# Residue replacements in a minibinder against a lipocalin-like protein

The target is a lipocalin-like domain-containing protein from Flavobacteriaceae. Its site consists mainly of β-strands rich in aromatic residues, with adjoining loops. The starting binder has 72 residues and three helices. No binder here has been made or assayed; all structures and binding effects are computed.

Target sequence: MKYTLLILLLTFTSLNTFGQDSDRTYLRHDHNYSTTYSYGITEITIHSDSTFTWKSWNVNNKKEWKTYKEYEPEISNGKITRNGEYYILTEYRNGNKTDFNWTVKFNDKRLNFYYPNKNEKLKISAKYKRI

Starting binder: MKSAEELEKEIERLAKELIEALKNGASDEEIQKLKDKRGERVSRYQAIVGDGEDNDTVYDYFVEIQKELKKR

Computed backbone of the complex, before any changes:
Amino acid sequence: MKYTLLILLLTFTSLNTFGQDSDRTYLRHDHNYSTTYSYGITEITIHSDSTFTWKSWNVNNKKEWKTYKEYEPEISNGKITRNGEYYILTEYRNGNKTDFNWTVKFNDKRLNFYYPNKNEKLKISAKYKRI
Amino acid sequence: MKSAEELEKEIERLAKELIEALKNGASDEEIQKLKDKRGERVSRYQAIVGDGEDNDTVYDYFVEIQKELKKR
């Protein structure tokens, strides 16, 4: 119930924004080698108000991955800031920053993650495709 | 927690703790607590890292953990 109300509030705020670009949603799915195997699906939605929504699902196996929307996701939200040619996604929970932030680039087709290597230069990692 | 590298290090640390606890016959409660901690972090890690790392320690430890769990 609480999360449903929060989601509705975020949706309502977005509907009040005039002249903004539409949301962009990027999808990735891959094996999840946690304690038990699962197949993970992640959607990242970039909003025109410089916020993001992160949704994740786990299904039993790769063959079932397309059924993911039949299940409730785990949802996180946050704010987007710019750092040079990159964007920083910073997770917020109950109005407070969490320990999680990510460096990304995105365009009309893809959203890609970057993290520093041994020389602290950013190396491309997870690649998300726009849907 | 700052980055994928820090998350990877924590996942490895939790894997080592879990394997040691399993080998030492720790309680089901302690084992489940470690499984939950590691699992949460692995899920976040898998969402932000790509394939192609030469040293895929997350998978290697997953295999080792499965072997120890089957002994129980």

Each design is built on, and compared with, the best design so far. Replacements are always in the binder.

## K35R

Lys35, in helix 2, rests against target Thr35. With arginine, predicted affinity rises, and the replacement is kept. Arg35 retains the packing and adds hydrogen bonding to Thr35, while binder Arg38 now bonds to the backbone of target Tyr33 and Ser34. Arginine's multiple donors probably suit this polar loop.

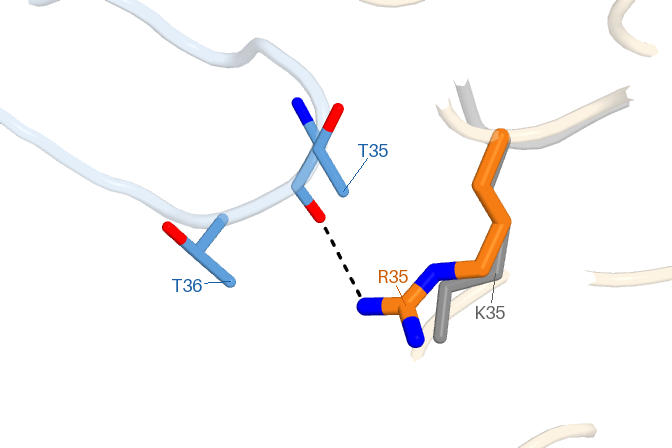
K35R beside target Thr35 and Thr36, with the old side chain gray, the new one orange and target residues blue. Only one of the repeated predictions is pictured each time, with dashes for its possible hydrogen bonds; the description keeps to bonds found in a majority of the models.

## V42A, I48P and F62M

In helix 2, Val42 touches target Ser34, while Ile48 nestles against target Trp54, Trp102 and Phe113 and hydrogen-bonds through its backbone to Ser125 and Ala126. Phe62, in helix 3, lies against target Tyr33, Thr36 and Tyr37. Together, the replacements are predicted to weaken binding greatly. The binder shifts: Ala42 has no stable partner, Pro48 touches only target Ser125, and Met62 keeps its neighbors. Losing the aromatic packing at 48 may contribute, though no replacement is isolated.

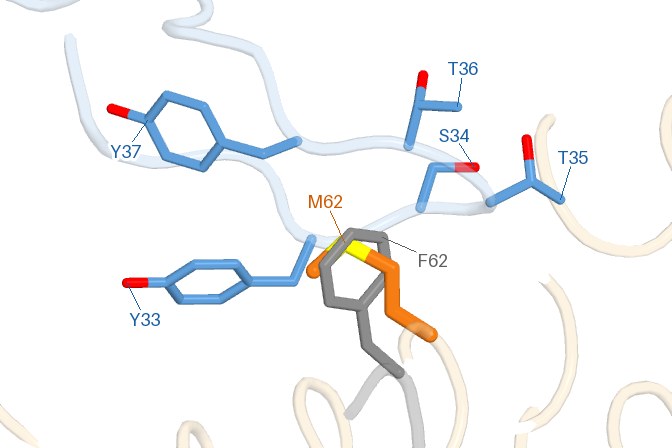
F62M with target Tyr33, Thr36 and Tyr37.

## R44M

Arg44, in helix 2, forms a salt bridge with target Glu91 and leans on Phe100, close to the like-charged Arg93. Predicted affinity falls sharply with methionine. Met44 still touches target Phe100, but the salt bridge is gone, suggesting that it outweighs any repulsion from Arg93.

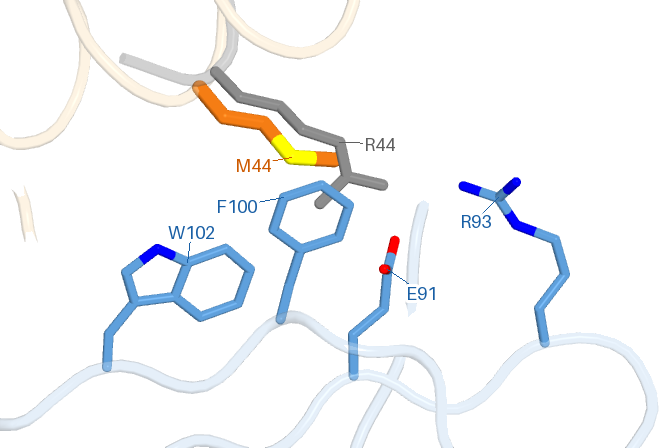
R44M with target Glu91, Arg93 and Phe100.

## G39S

The backbone of Gly39, in helix 2, hydrogen-bonds to target Ser34. Serine is expected to hurt considerably. Ser39 bonds to target Thr35 instead, and binder Arg35 and Arg38 lose bonds to Thr35 and Tyr33, respectively. A side chain here may prevent the helix from seating closely.

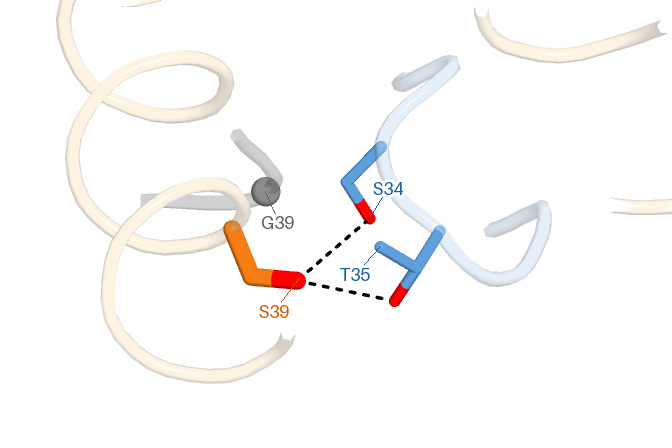
G39S with target Ser34 and Thr35.

## G50S

Gly50, in the loop after helix 2, only grazes target Arg28, Ser125 and Ala126. Serine is predicted to strengthen binding and is carried forward. Ser50 hydrogen-bonds to target Ser125 through its backbone, perhaps because serine restrains the loop in a suitable shape.

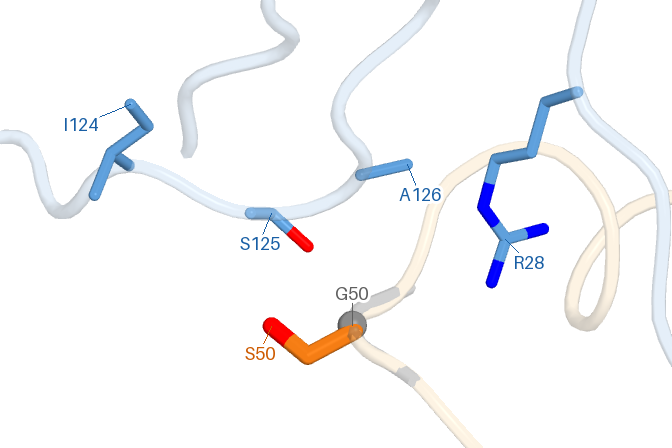
G50S with target Arg28, Ser125 and Ala126.

## V42T, R44L and I48L

Val42 contacts target Tyr33 and Ser34, Arg44 pairs with target Glu91, and Ile48 sits in the aromatic cluster. Predicted affinity falls steeply, and the binder cannot be placed reliably. Leucine cannot form the salt bridge, a plausible liability given R44M, but the other replacements may also contribute.

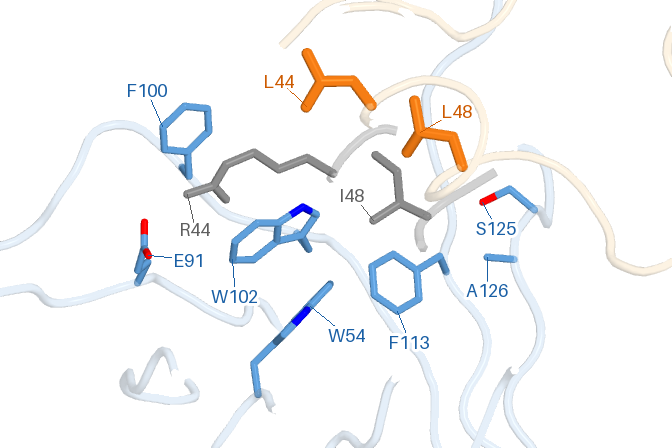
I48L and R44L with target Trp54, Glu91, Phe100, Trp102 and Phe113.

## F62L

Phe62 lies against target Tyr33, Thr36 and Tyr37. Leucine alone is expected to hurt badly, leaving no trustworthy binding arrangement. This tyrosine-lined patch probably favors a broad, flat ring over an aliphatic side chain.

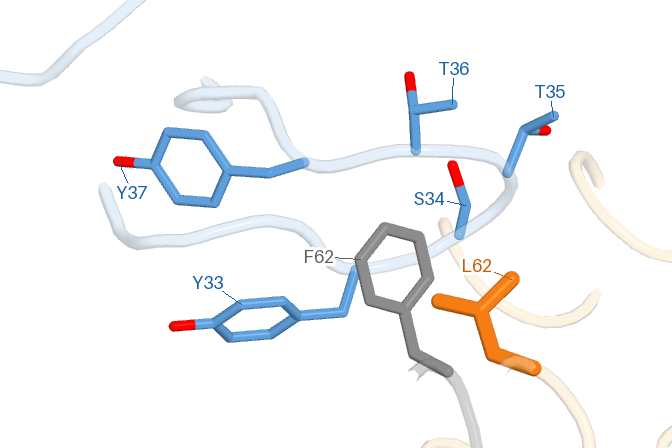
F62L with target Tyr33, Thr36 and Tyr37.

## E40L

Glu40, in helix 2, just brushes target Ser34. Leucine is predicted to weaken binding substantially. Leu40 makes equally little contact, and binder Gln46 loses its packing against target Asn32. The contacts do not explain so large an effect.

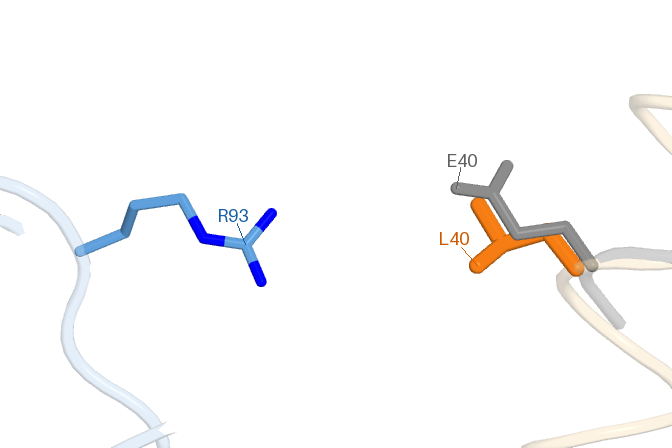
E40L near target Arg93.

## S43A, I48M and F62I

Ser43, in helix 2, hydrogen-bonds to target Asn32 and Ser34, while Ile48 and Phe62 occupy their aromatic patches. Predicted affinity falls a long way, and the binder's position becomes uncertain. Removing a hydroxyl and reshaping both hydrophobic side chains could each be costly; the effects cannot be separated.

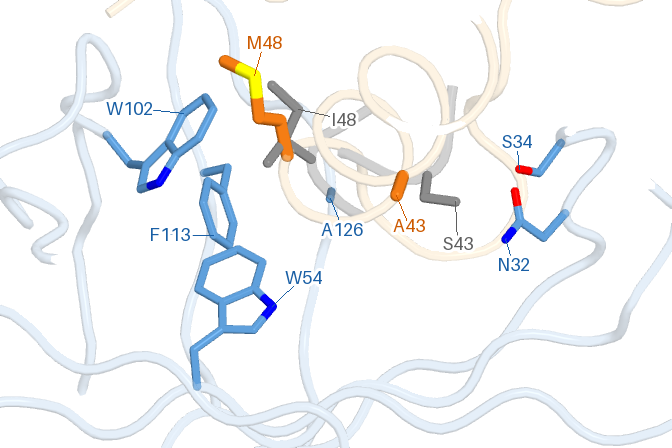
I48M and S43A, laid onto the earlier design's pose, with target Asn32, Ser34, Trp54, Trp102 and Phe113.

## R38Q

Arg38, in helix 2, hydrogen-bonds to the backbone of target Tyr33 and Ser34. Glutamine is expected to hurt. Gln38 rests on target Thr35 instead, and binder Gly39 loses its bond to Ser34. The shorter, neutral side chain probably lacks arginine's reach to the backbone carbonyls.

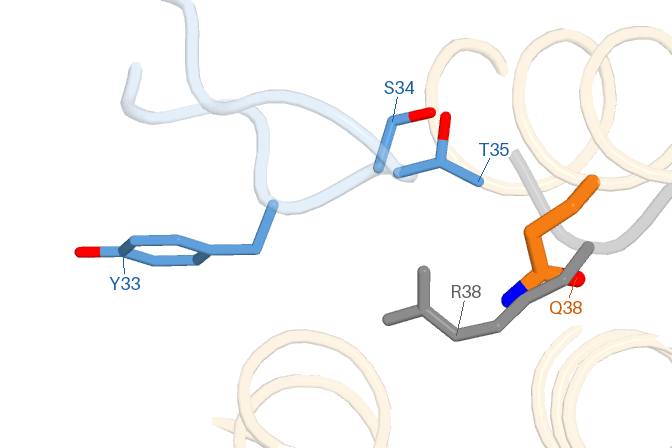
R38Q with target Tyr33, Ser34 and Thr35.

## I48W

Ile48 contacts target Trp54, Trp102 and Phe113, with backbone bonds to Ser125 and Ala126. With tryptophan, predicted affinity falls markedly. Trp48 keeps target Trp102, Phe113 and Ala126 but loses Trp54, and both it and binder Ser50 lose their bonds to Ser125. The pocket appears to select for shape as well as hydrophobicity.

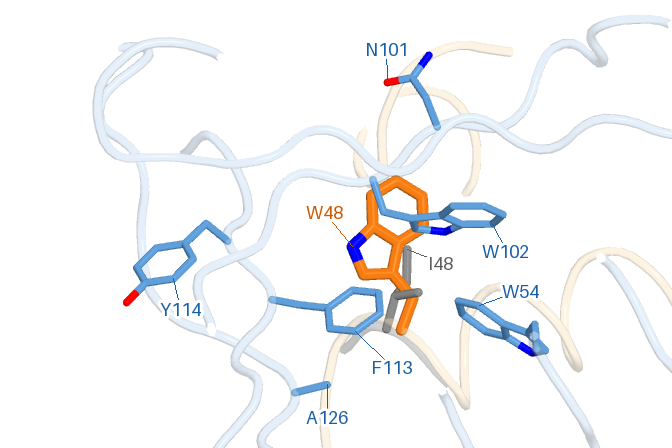
I48W with target Trp54, Trp102, Phe113 and Ala126.

## E6Q, I11V and S43N

Glu6 and Ile11, in helix 1, have no lasting target contact, while Ser43 bonds to target Asn32 and Ser34. Predicted affinity is essentially unchanged, and the replacements are not kept. Gln6 and Val11 also lack stable partners, and Asn43 bonds to the same residues, suggesting that another small polar group can serve.

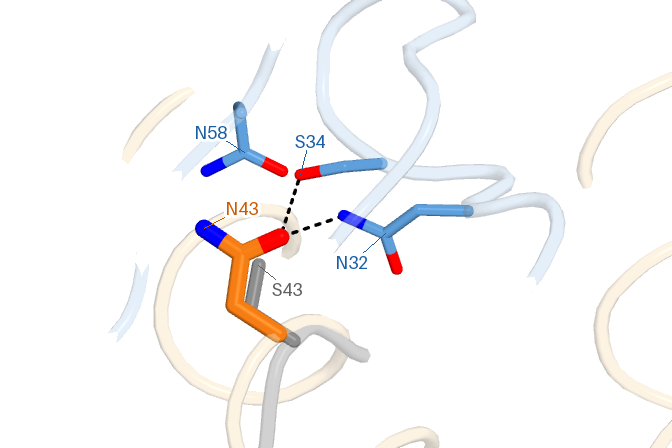
S43N with target Asn32, Ser34 and Asn58.

## R38F, R44K and A47K

Arg38 bonds to the backbone of target Tyr33 and Ser34, and Arg44 pairs with target Glu91. Ala47, in helix 2, touches target Trp54 and bonds through its backbone to Tyr128. The combination is predicted to weaken binding severely. Lys44 keeps the salt bridge and Lys47 adds contact with target Thr42, but Phe38 only skims the loop. Its lost hydrogen bonding is a possible cause, consistent with R38Q, though not isolated here.

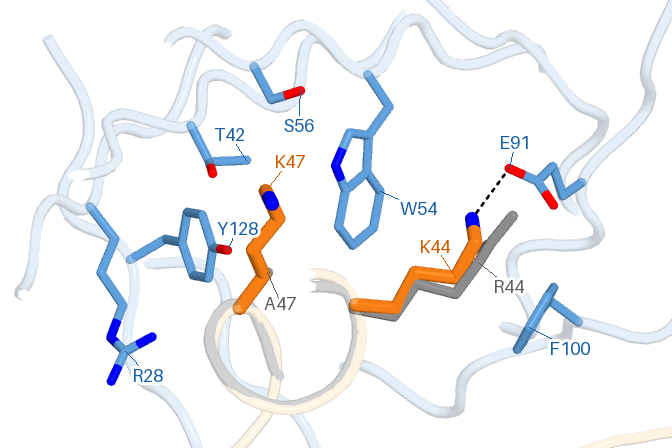
A47K and R44K with target Thr42, Trp54, Glu91, Phe100 and Tyr128.

## L7A

Leu7, in helix 1, sits against target Phe100 and Trp102. Alanine is expected to hurt greatly. Ala7 keeps no stable target contact and is probably too short to cover the rings. New contacts elsewhere, including a salt bridge from binder Glu40 to target Arg93, apparently do not compensate.

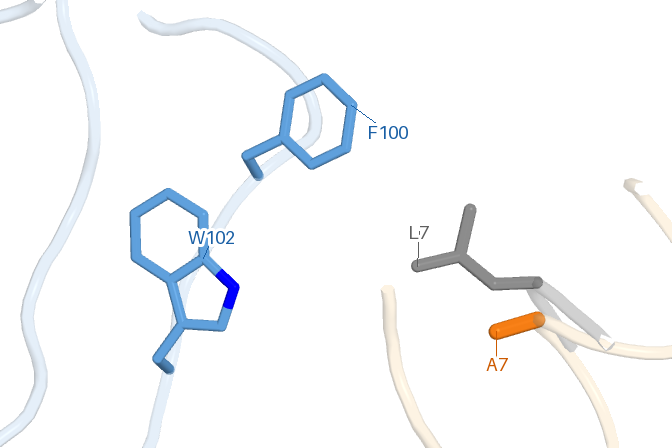
L7A with target Phe100 and Trp102.

## A4I, E5L and Y59K

In helix 1, Ala4 touches target Tyr115 and Glu5 has no regular partner; Tyr59, in helix 3, touches target Tyr33. Predicted affinity rises, and this becomes the best design so far. Ile4 and Leu5 both contact target Tyr115, while Lys59 still meets Tyr33. Fuller hydrophobic coverage of Tyr115 is a plausible reason, but credit belongs to the set.

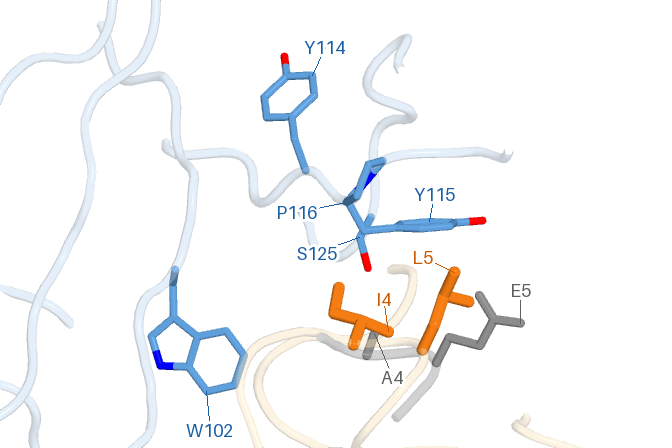
A4I and E5L with target Trp102, Tyr115 and Pro116.

## I4Y, R38L and G39Y

Ile4 lies against target Tyr115, while Arg38 and Gly39 hydrogen-bond to the target's Tyr33–Ser34 segment. These replacements are predicted to weaken binding heavily. Tyr4 keeps target Tyr115, but binder Leu5 loses it. Leu38 touches target Thr35, Tyr39 bonds to target Asn58, and binder Arg35 loses its bonds to Thr35. Disrupted loop bonding probably contributes, as in other replacements at 38 and 39.

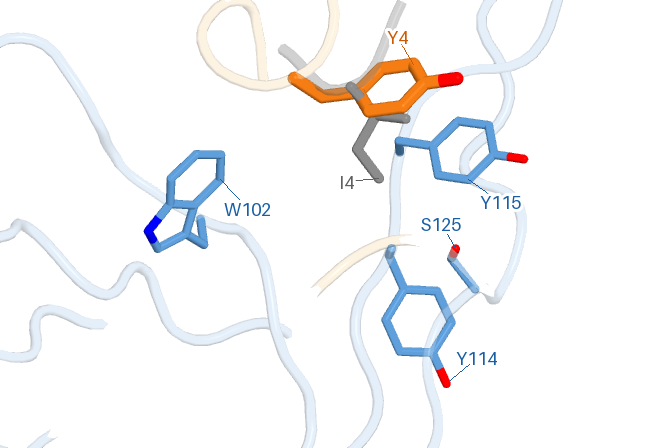
I4Y with target Trp102, Tyr114 and Tyr115.

## E40D

Glu40 has only marginal contact with target Ser34. Aspartate leaves predicted affinity about the same and is not adopted. Asp40 is similarly peripheral. The contrast with leucine suggests that negative charge or polarity matters here, although the contacts do not show why.

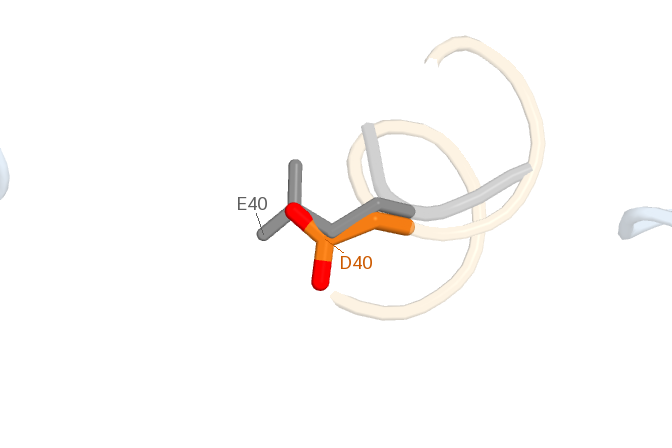
E40D, with no target residue close enough to be drawn.

## The final design

The best design overall carries A4I, E5L, K35R, G50S and Y59K. Its predicted affinity is far above the starting binder's, and its interface is modelled with confidence, although the bond from Ser50 to target Ser125 is no longer evident.

Final binder: MKSILELEKEIERLAKELIEALKNGASDEEIQKLRDKRGERVSRYQAIVSDGEDNDTVKDYFVEIQKELKKR

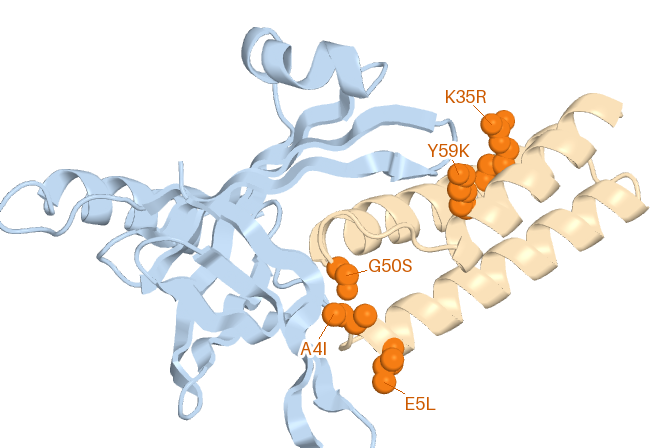
The final complex, with the target pale blue, the binder pale orange and side chains that differ from the start as orange spheres.

## What the target favors

The predictions favor well-fitted hydrophobic side chains on the target's aromatic patches: Ile48 against Trp54, Trp102 and Phe113, Leu7 against Phe100, and Phe62 against Tyr33 and Tyr37. Ile4 and Leu5 on target Tyr115 are supported only jointly with Lys59.

Along the target's Asn32–Thr35 segment, they favor arginine at binder positions 35 and 38, glycine at 39 and a small hydrogen-bonding residue at 43. Elsewhere in the binder, they favor Arg44 opposite target Glu91, serine over glycine at 50 and an acidic residue at 40.

The replacements expected to hurt, and so best avoided, are those that remove the charge at 38, 40 or 44, add a side chain at 39, shorten Leu7, enlarge Ile48 or take the ring from Phe62.